User: The target is N-acetylglutamate synthase, or possibly one domain of it, and the binder is an 80-residue minibinder.

Target: MPRSLDGLVLAPVADQAPGQVGTRTRFTYHEKSGEIWAEYAGGDVVRGHLVGTREGDRLDFRYVQLKHDGTTSSGHCVSTVVELPDGRVRLEESWEWESQSGTGTSVVEQVTVHDR

Starting binder: NGAEKRLNKELDYLFDVAVVEAAAENDLEKIAALYAEYSAELEEIFAKYPGHPEVSKEGRRDLDAIAKNIYDTKAWEASQ

Backbone model:
Amino acid sequence: MPRSLDGLVLAPVADQAPGQVGTRTRFTYHEKSGEIWAEYAGGDVVRGHLVGTREGDRLDFRYVQLKHDGTTSSGHCVSTVVELPDGRVRLEESWEWESQSGTGTSVVEQVTVHDR
Amino acid sequence: NGAEKRLNKELDYLFDVAVVEAAAENDLEKIAALYAEYSAELEEIFAKYPGHPEVSKEGRRDLDAIAKNIYDTKAWEASQ
């Protein structure tokens, strides 16, 4: 049974964050009946949202974000869901902007709480 | 810069904690109380690493954006 994304918090892996997102952006994912969505903020993003579909380990979604400079950006992403040996989820992302030119890749991984 | 690296590492951990804990909570008053705790903890971190005003400014901005995003999402869900 594929690991559900519902309720997972993900963050960019250092050195693999998209340029406009930054390493401080956090994503809260949701999943129901092959539908996925998430909310995110941090870094340049004041308020970001994505919505799309999941088939097996493939995510196909569009995202839109309001940035601190008052502008918006949007794009399309195809992600591969990977389960790490320690049980955490990783998303390997291939995205393209639709509001501007540009493509790229990124990696986000589930974060865990360590002892405080 | 070793101090700046340690500052950013502490911030990243706090942000991970803030999102994981707040995202798991559904009581709006408890979410607001958690944000107040994280804000206080953030200021303690800044006091420990003075002299990094850009990092401190961005950190406050980022926590505020993250907290608003979680709170507004939970409030909207509760109204449905």

What is the site like?

Reply: It spans strands and loops, with the target's arginines R24, R26, R47 and R116 alongside small nonpolar residues such as V9, A41 and V113. The binder meets it mainly through helices 1 and 3. Every structure and shift in binding described here is computed, not measured.

User: Does N to F at position 69 make the binder less effective?

Reply: Yes, it is predicted to be less effective. On binder helix 3, N69 hydrogen-bonds to the target's Y40 backbone and touches A41. Phenylalanine also reaches target E39, R47 and H49, but gives up that bond, and binder D62 leaves target G42. The ring may be too bulky. The start remains the parent sequence.

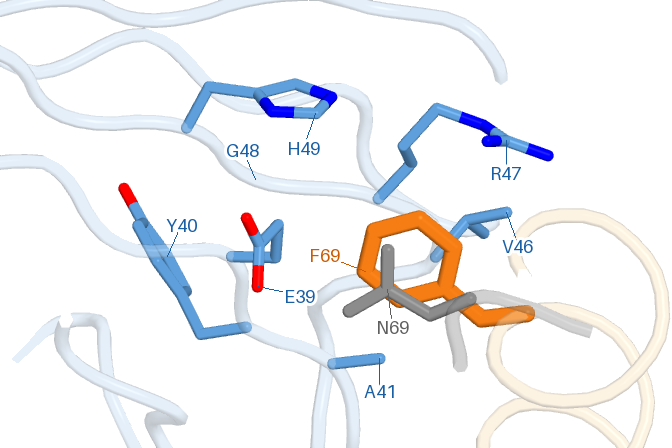
N to F at position 69 near target E39, Y40, A41 and R47, with the old side chain gray, the new orange and target residues blue. Dashes in these pictures mark polar contacts in a single prediction; a bond that most other predictions lack is treated as absent in the text.

User: Do Y to E at position 13, R to K at 61 and D to E at 72 together tighten or loosen the complex?

Reply: They loosen the modelled complex. Binder K61 lacks arginine's hydrogen bonds to target G43 and H68, position 13 loses its marginal contacts, and position 72 keeps its salt bridge to target R47. No single change can be blamed.

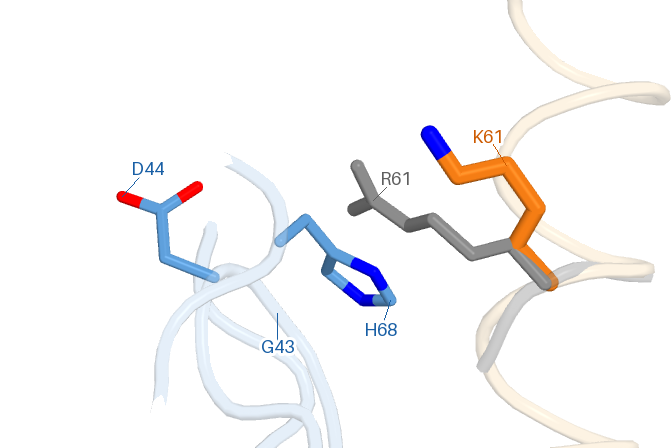
R to K at position 61, beside target G43 and H68.

User: Would Y to W at position 13 make the binder better?

Reply: Probably not; it looks about the same. Either ring on helix 1 only grazes the target's end near R116, and contacts gained elsewhere bring no clear benefit.

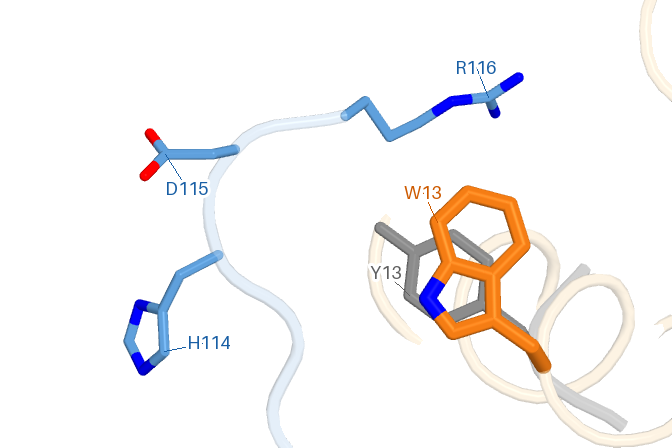
Y to W at position 13, beside target H114, D115 and R116.

User: Say we change N to V at position 69. Gain, loss or no real change?

Reply: A large predicted gain, giving a new parent sequence. Valine drops the hydrogen bond to target Y40 and rests against E39 and A41. Given phenylalanine's result, this strand surface seems to suit a compact, branched side chain.

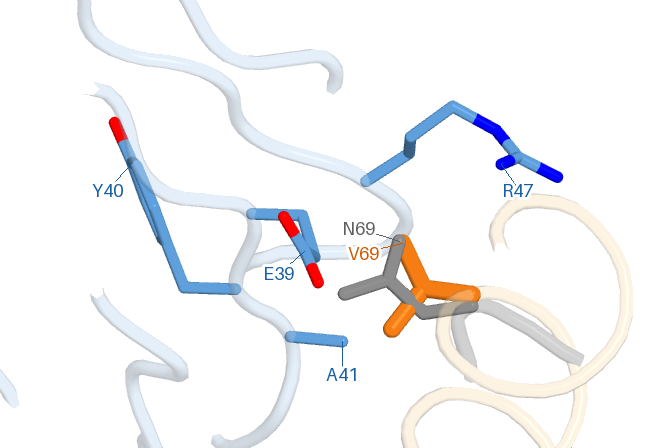
N to V at position 69, beside target E39, Y40 and A41.

User: Do V to L at position 19, E to D at 21 and D to A at 62 raise, lower or preserve binding?

Reply: They lower predicted binding sharply. Binder L19 still meets target V9 and R26, but the shorter D21 loses the salt bridge to target R116. Alanine at 62 forfeits a salt bridge to target R24 and a hydrogen bond to the G43 backbone. These polar losses are plausible causes, though this step cannot separate them.

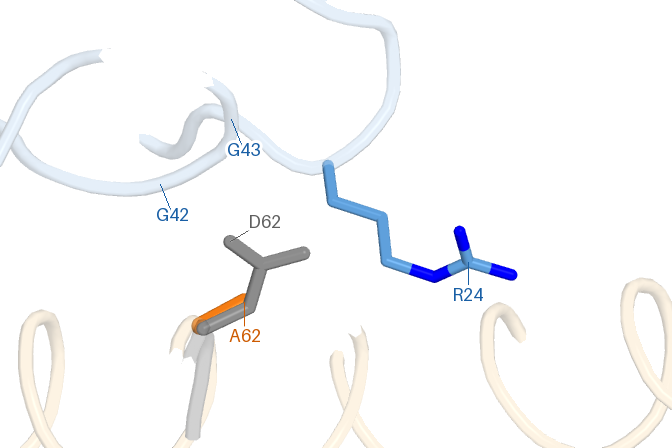
D to A at position 62, beside target R24, G42 and G43.

User: Is L to Q at position 11 tolerated without loss of affinity?

Reply: No, expected affinity falls steeply. Leucine on helix 1 lies against target R24, whereas the glutamine variant cannot be placed reliably. The position may need a nonpolar side chain.

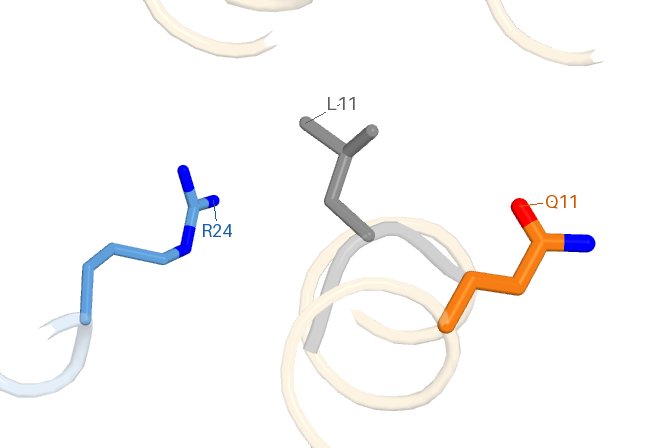
L to Q at position 11, overlaid on the parent's pose near target R24.

User: Does V to N at position 17 make the binder less effective?

Reply: No, it is predicted to be more effective, and becomes the parent sequence. Valine touches target V113 and R116; asparagine keeps V113 and hydrogen-bonds to the H114 backbone. Binder Y13 and D16 also engage that histidine, apparently outweighing the lost salt bridge from binder E21 to target R116.

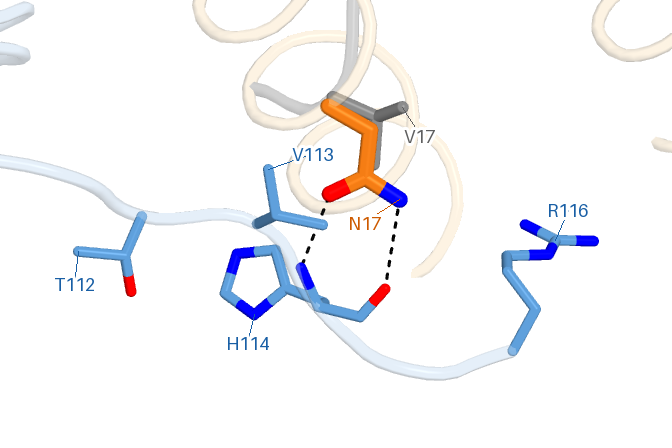
V to N at position 17, beside target V113, H114 and R116.

User: Does E to L at position 21 tighten or loosen the complex?

Reply: Neither; the modelled complex is about as tight. Leucine settles against target V113, which glutamate only skims, but the parent sequence stays.

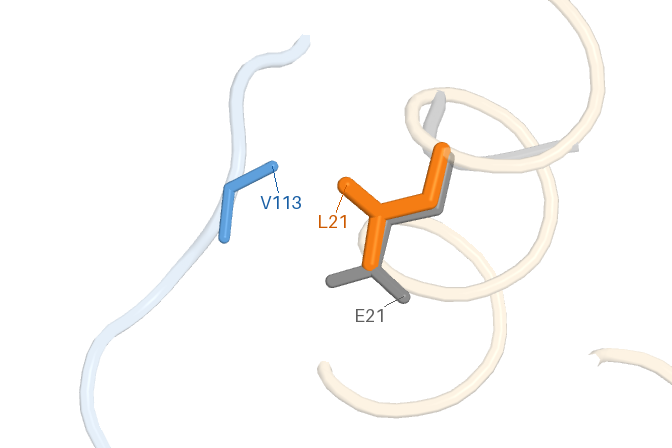
E to L at position 21, beside target V113.

User: Would L to I at position 11, N to D at 17 and V to A at 19 make the binder better?

Reply: Probably, yes, and all three enter the parent sequence. Binder I11 meets target R24, which leucine no longer steadily touches. Binder D17 keeps the bond to target H114 and adds a salt bridge to R116. Alanine at 19 retains target R26 but loses V9. The charge pairing may help, though the changes share the credit.

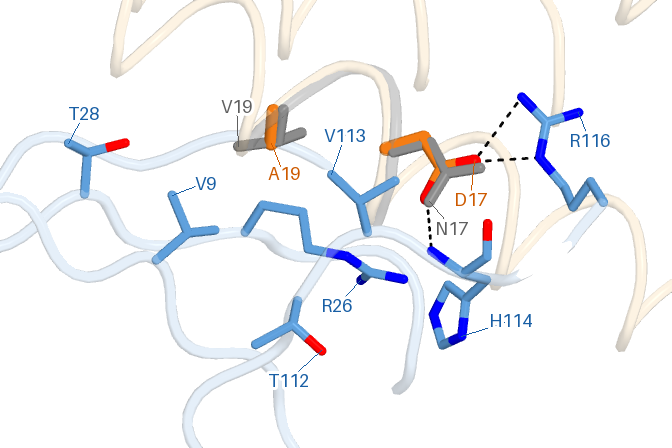
N to D at position 17 and V to A at 19, near target V9, R26, H114 and R116.

User: Say we change R to E at position 61. Gain, loss or no real change?

Reply: No real change is predicted, so arginine stays. Glutamate loses the hydrogen bonds to target G43 and H68, suggesting they contribute little.

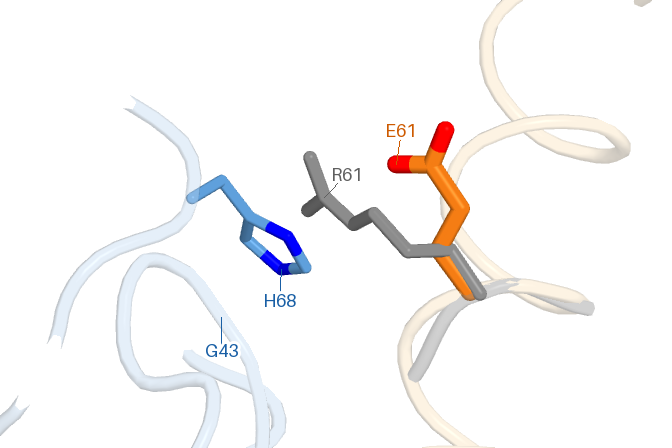
R to E at position 61, beside target G43 and H68.

User: Does F to E at position 15 raise, lower or preserve binding?

Reply: It greatly lowers computed binding. The binder's ring lies against target R24, and with glutamate no dependable arrangement emerges. An opposite charge apparently cannot replace that nonpolar face.

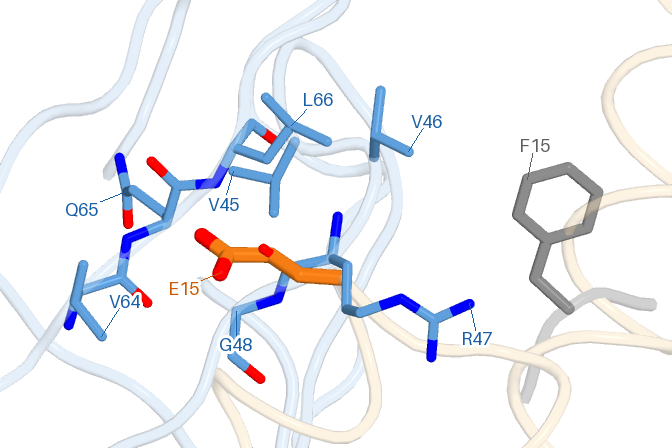
F to E at position 15, overlaid on the parent's pose, with target V45, V46 and R47 drawn.

User: Is D to Q at position 62 tolerated without loss of affinity?

Reply: No, much predicted affinity is lost. Glutamine still touches target R24 but loses the hydrogen bond to the G43 backbone, while target R26 loses its salt bridge with binder D12 and its contact with binder I66. This loop seems to favor a short acid.

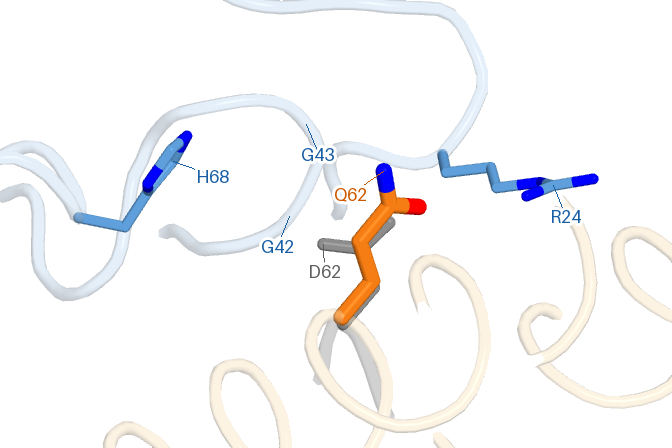
D to Q at position 62, beside target R24, G42 and G43.

User: Do F to W at position 15, E to Y at 41 and E to Y at 58 make the binder less effective?

Reply: Yes, far less effective in the prediction. In the parent sequence, F15 meets target R24, E41 on helix 2 pairs with target R116, and position 58 has no lasting contact. The variant's placement is too uncertain for contacts to explain the result.

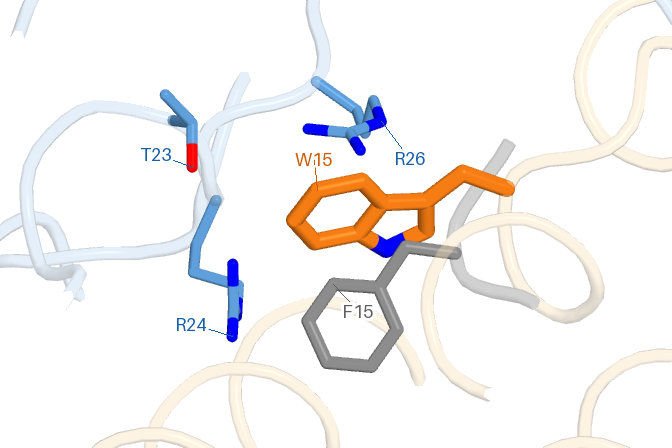
F to W at position 15, overlaid on the parent's pose near target T23, R24 and R26.

User: Do N to D at position 8, F to Y at 15 and E to V at 41 tighten or loosen the complex?

Reply: They loosen the modelled complex greatly, leaving no trustworthy placement. Binder N8 and F15 normally engage target R24, and binder E41 target R116. As in the previous step, positions 15 and 41 change together, so neither is isolated.

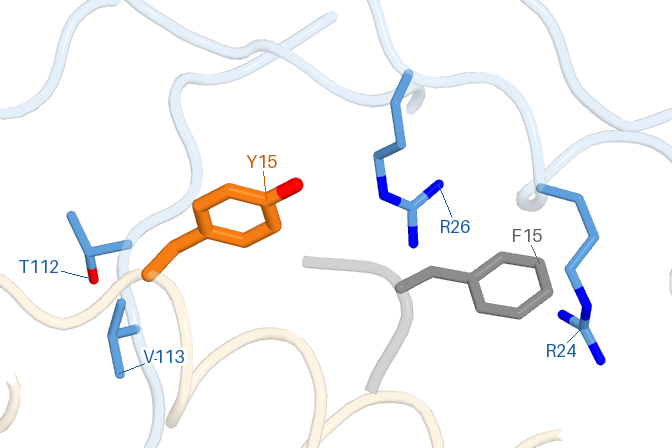
F to Y at position 15, overlaid on the parent's pose near target R24 and R26.

User: Would N to D at position 8, Y to D at 13 and V to T at 69 make the binder better?

Reply: Probably not; it looks unchanged. Binder D8 turns a hydrogen bond with target R24 into a salt bridge, and binder D13 hydrogen-bonds to target H114. Threonine, shaped like valine, keeps target E39 but loses Y40 and A41. Gains and losses may cancel.

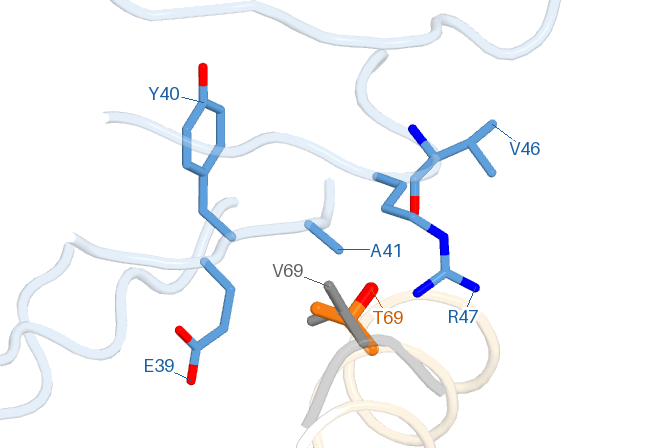
V to T at position 69, beside target E39, Y40 and A41.

User: Say we change F to W at position 15, R to A at 61 and I to A at 66. Gain, loss or no real change?

Reply: A large predicted loss. Tryptophan meets target R26 instead of R24, and position 61 loses contact. Alanine at 66 only brushes target A41, where isoleucine covers R26, A41 and G42. Binder D12 also releases target R26. Since position 61 tolerates glutamate, 15 and 66 are the likelier causes.

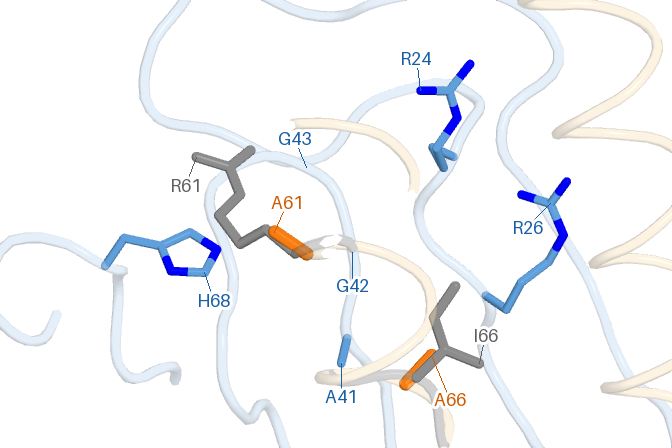
I to A at position 66 and R to A at 61, near target R26, A41, G42 and H68.

User: Does E to W at position 21 raise, lower or preserve binding?

Reply: It preserves predicted binding. Like leucine, tryptophan makes fuller contact with target V113 to no clear advantage, so glutamate stays.

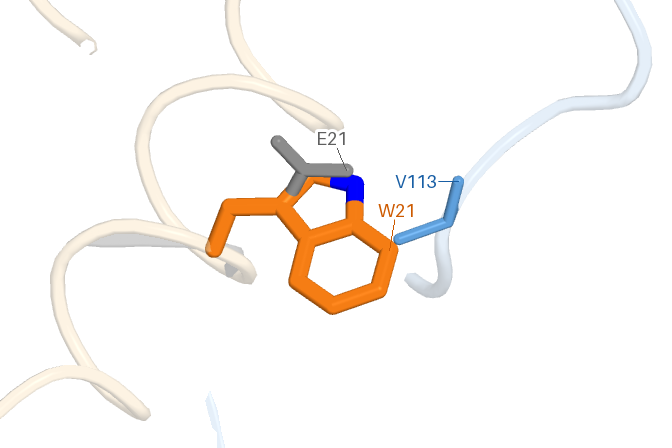
E to W at position 21, beside target V113.

User: Is L to D at position 14 tolerated without loss of affinity?

Reply: No, computed affinity drops heavily, and the binder's placement becomes uncertain. Leucine hardly reaches target R116, so contacts do not explain this. Aspartate may destabilize helix 1 or its packing within the binder.

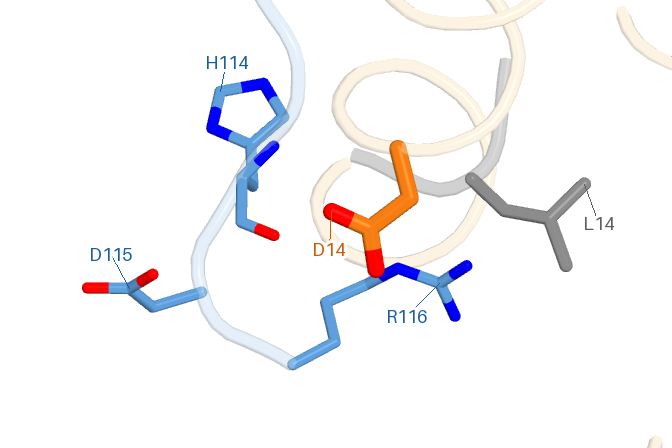
L to D at position 14, overlaid on the parent's pose near target H114, D115 and R116.

User: Which design is best overall?

Reply: The one carrying L to I at position 11, V to D at 17, V to A at 19 and N to V at 69. It is predicted to bind far better than the start, with a confidently modelled interface.

Its sequence: NGAEKRLNKEIDYLFDDAAVEAAAENDLEKIAALYAEYSAELEEIFAKYPGHPEVSKEGRRDLDAIAKVIYDTKAWEASQ

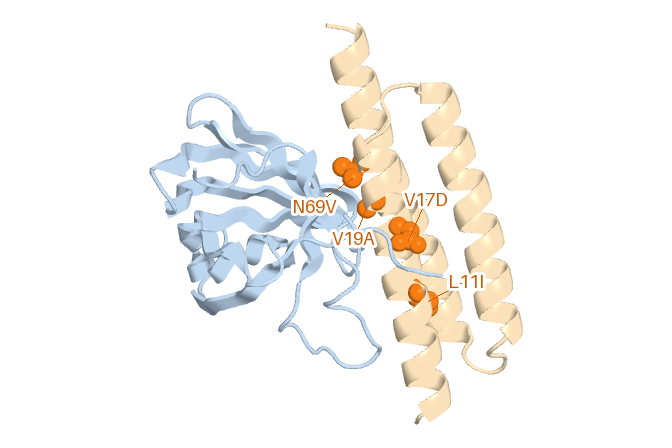
The final complex, with the target pale blue, the binder pale orange and side chains differing from the start as orange spheres.

User: What does this target want from a binder?

Reply: The predictions favor acids facing its arginines, supported by closely fitted nonpolar side chains. On helix 1, that means isoleucine or leucine at 11 and phenylalanine at 15 near target R24, plus aspartate or asparagine at 17 to bond with the target's H114 backbone. On helix 3, they favor aspartate at 62 by target G43, a compact branched residue at 69 by target E39 and A41, and probably isoleucine at 66. Binder D12, D16, E41 and D72 supply further salt bridges, though none is varied alone.

Binder positions 13, 21 and 61 look permissive. The predictions argue against a bulky ring at 69, polar replacements at 11 or 14, and giving up the binder's F15 or D62.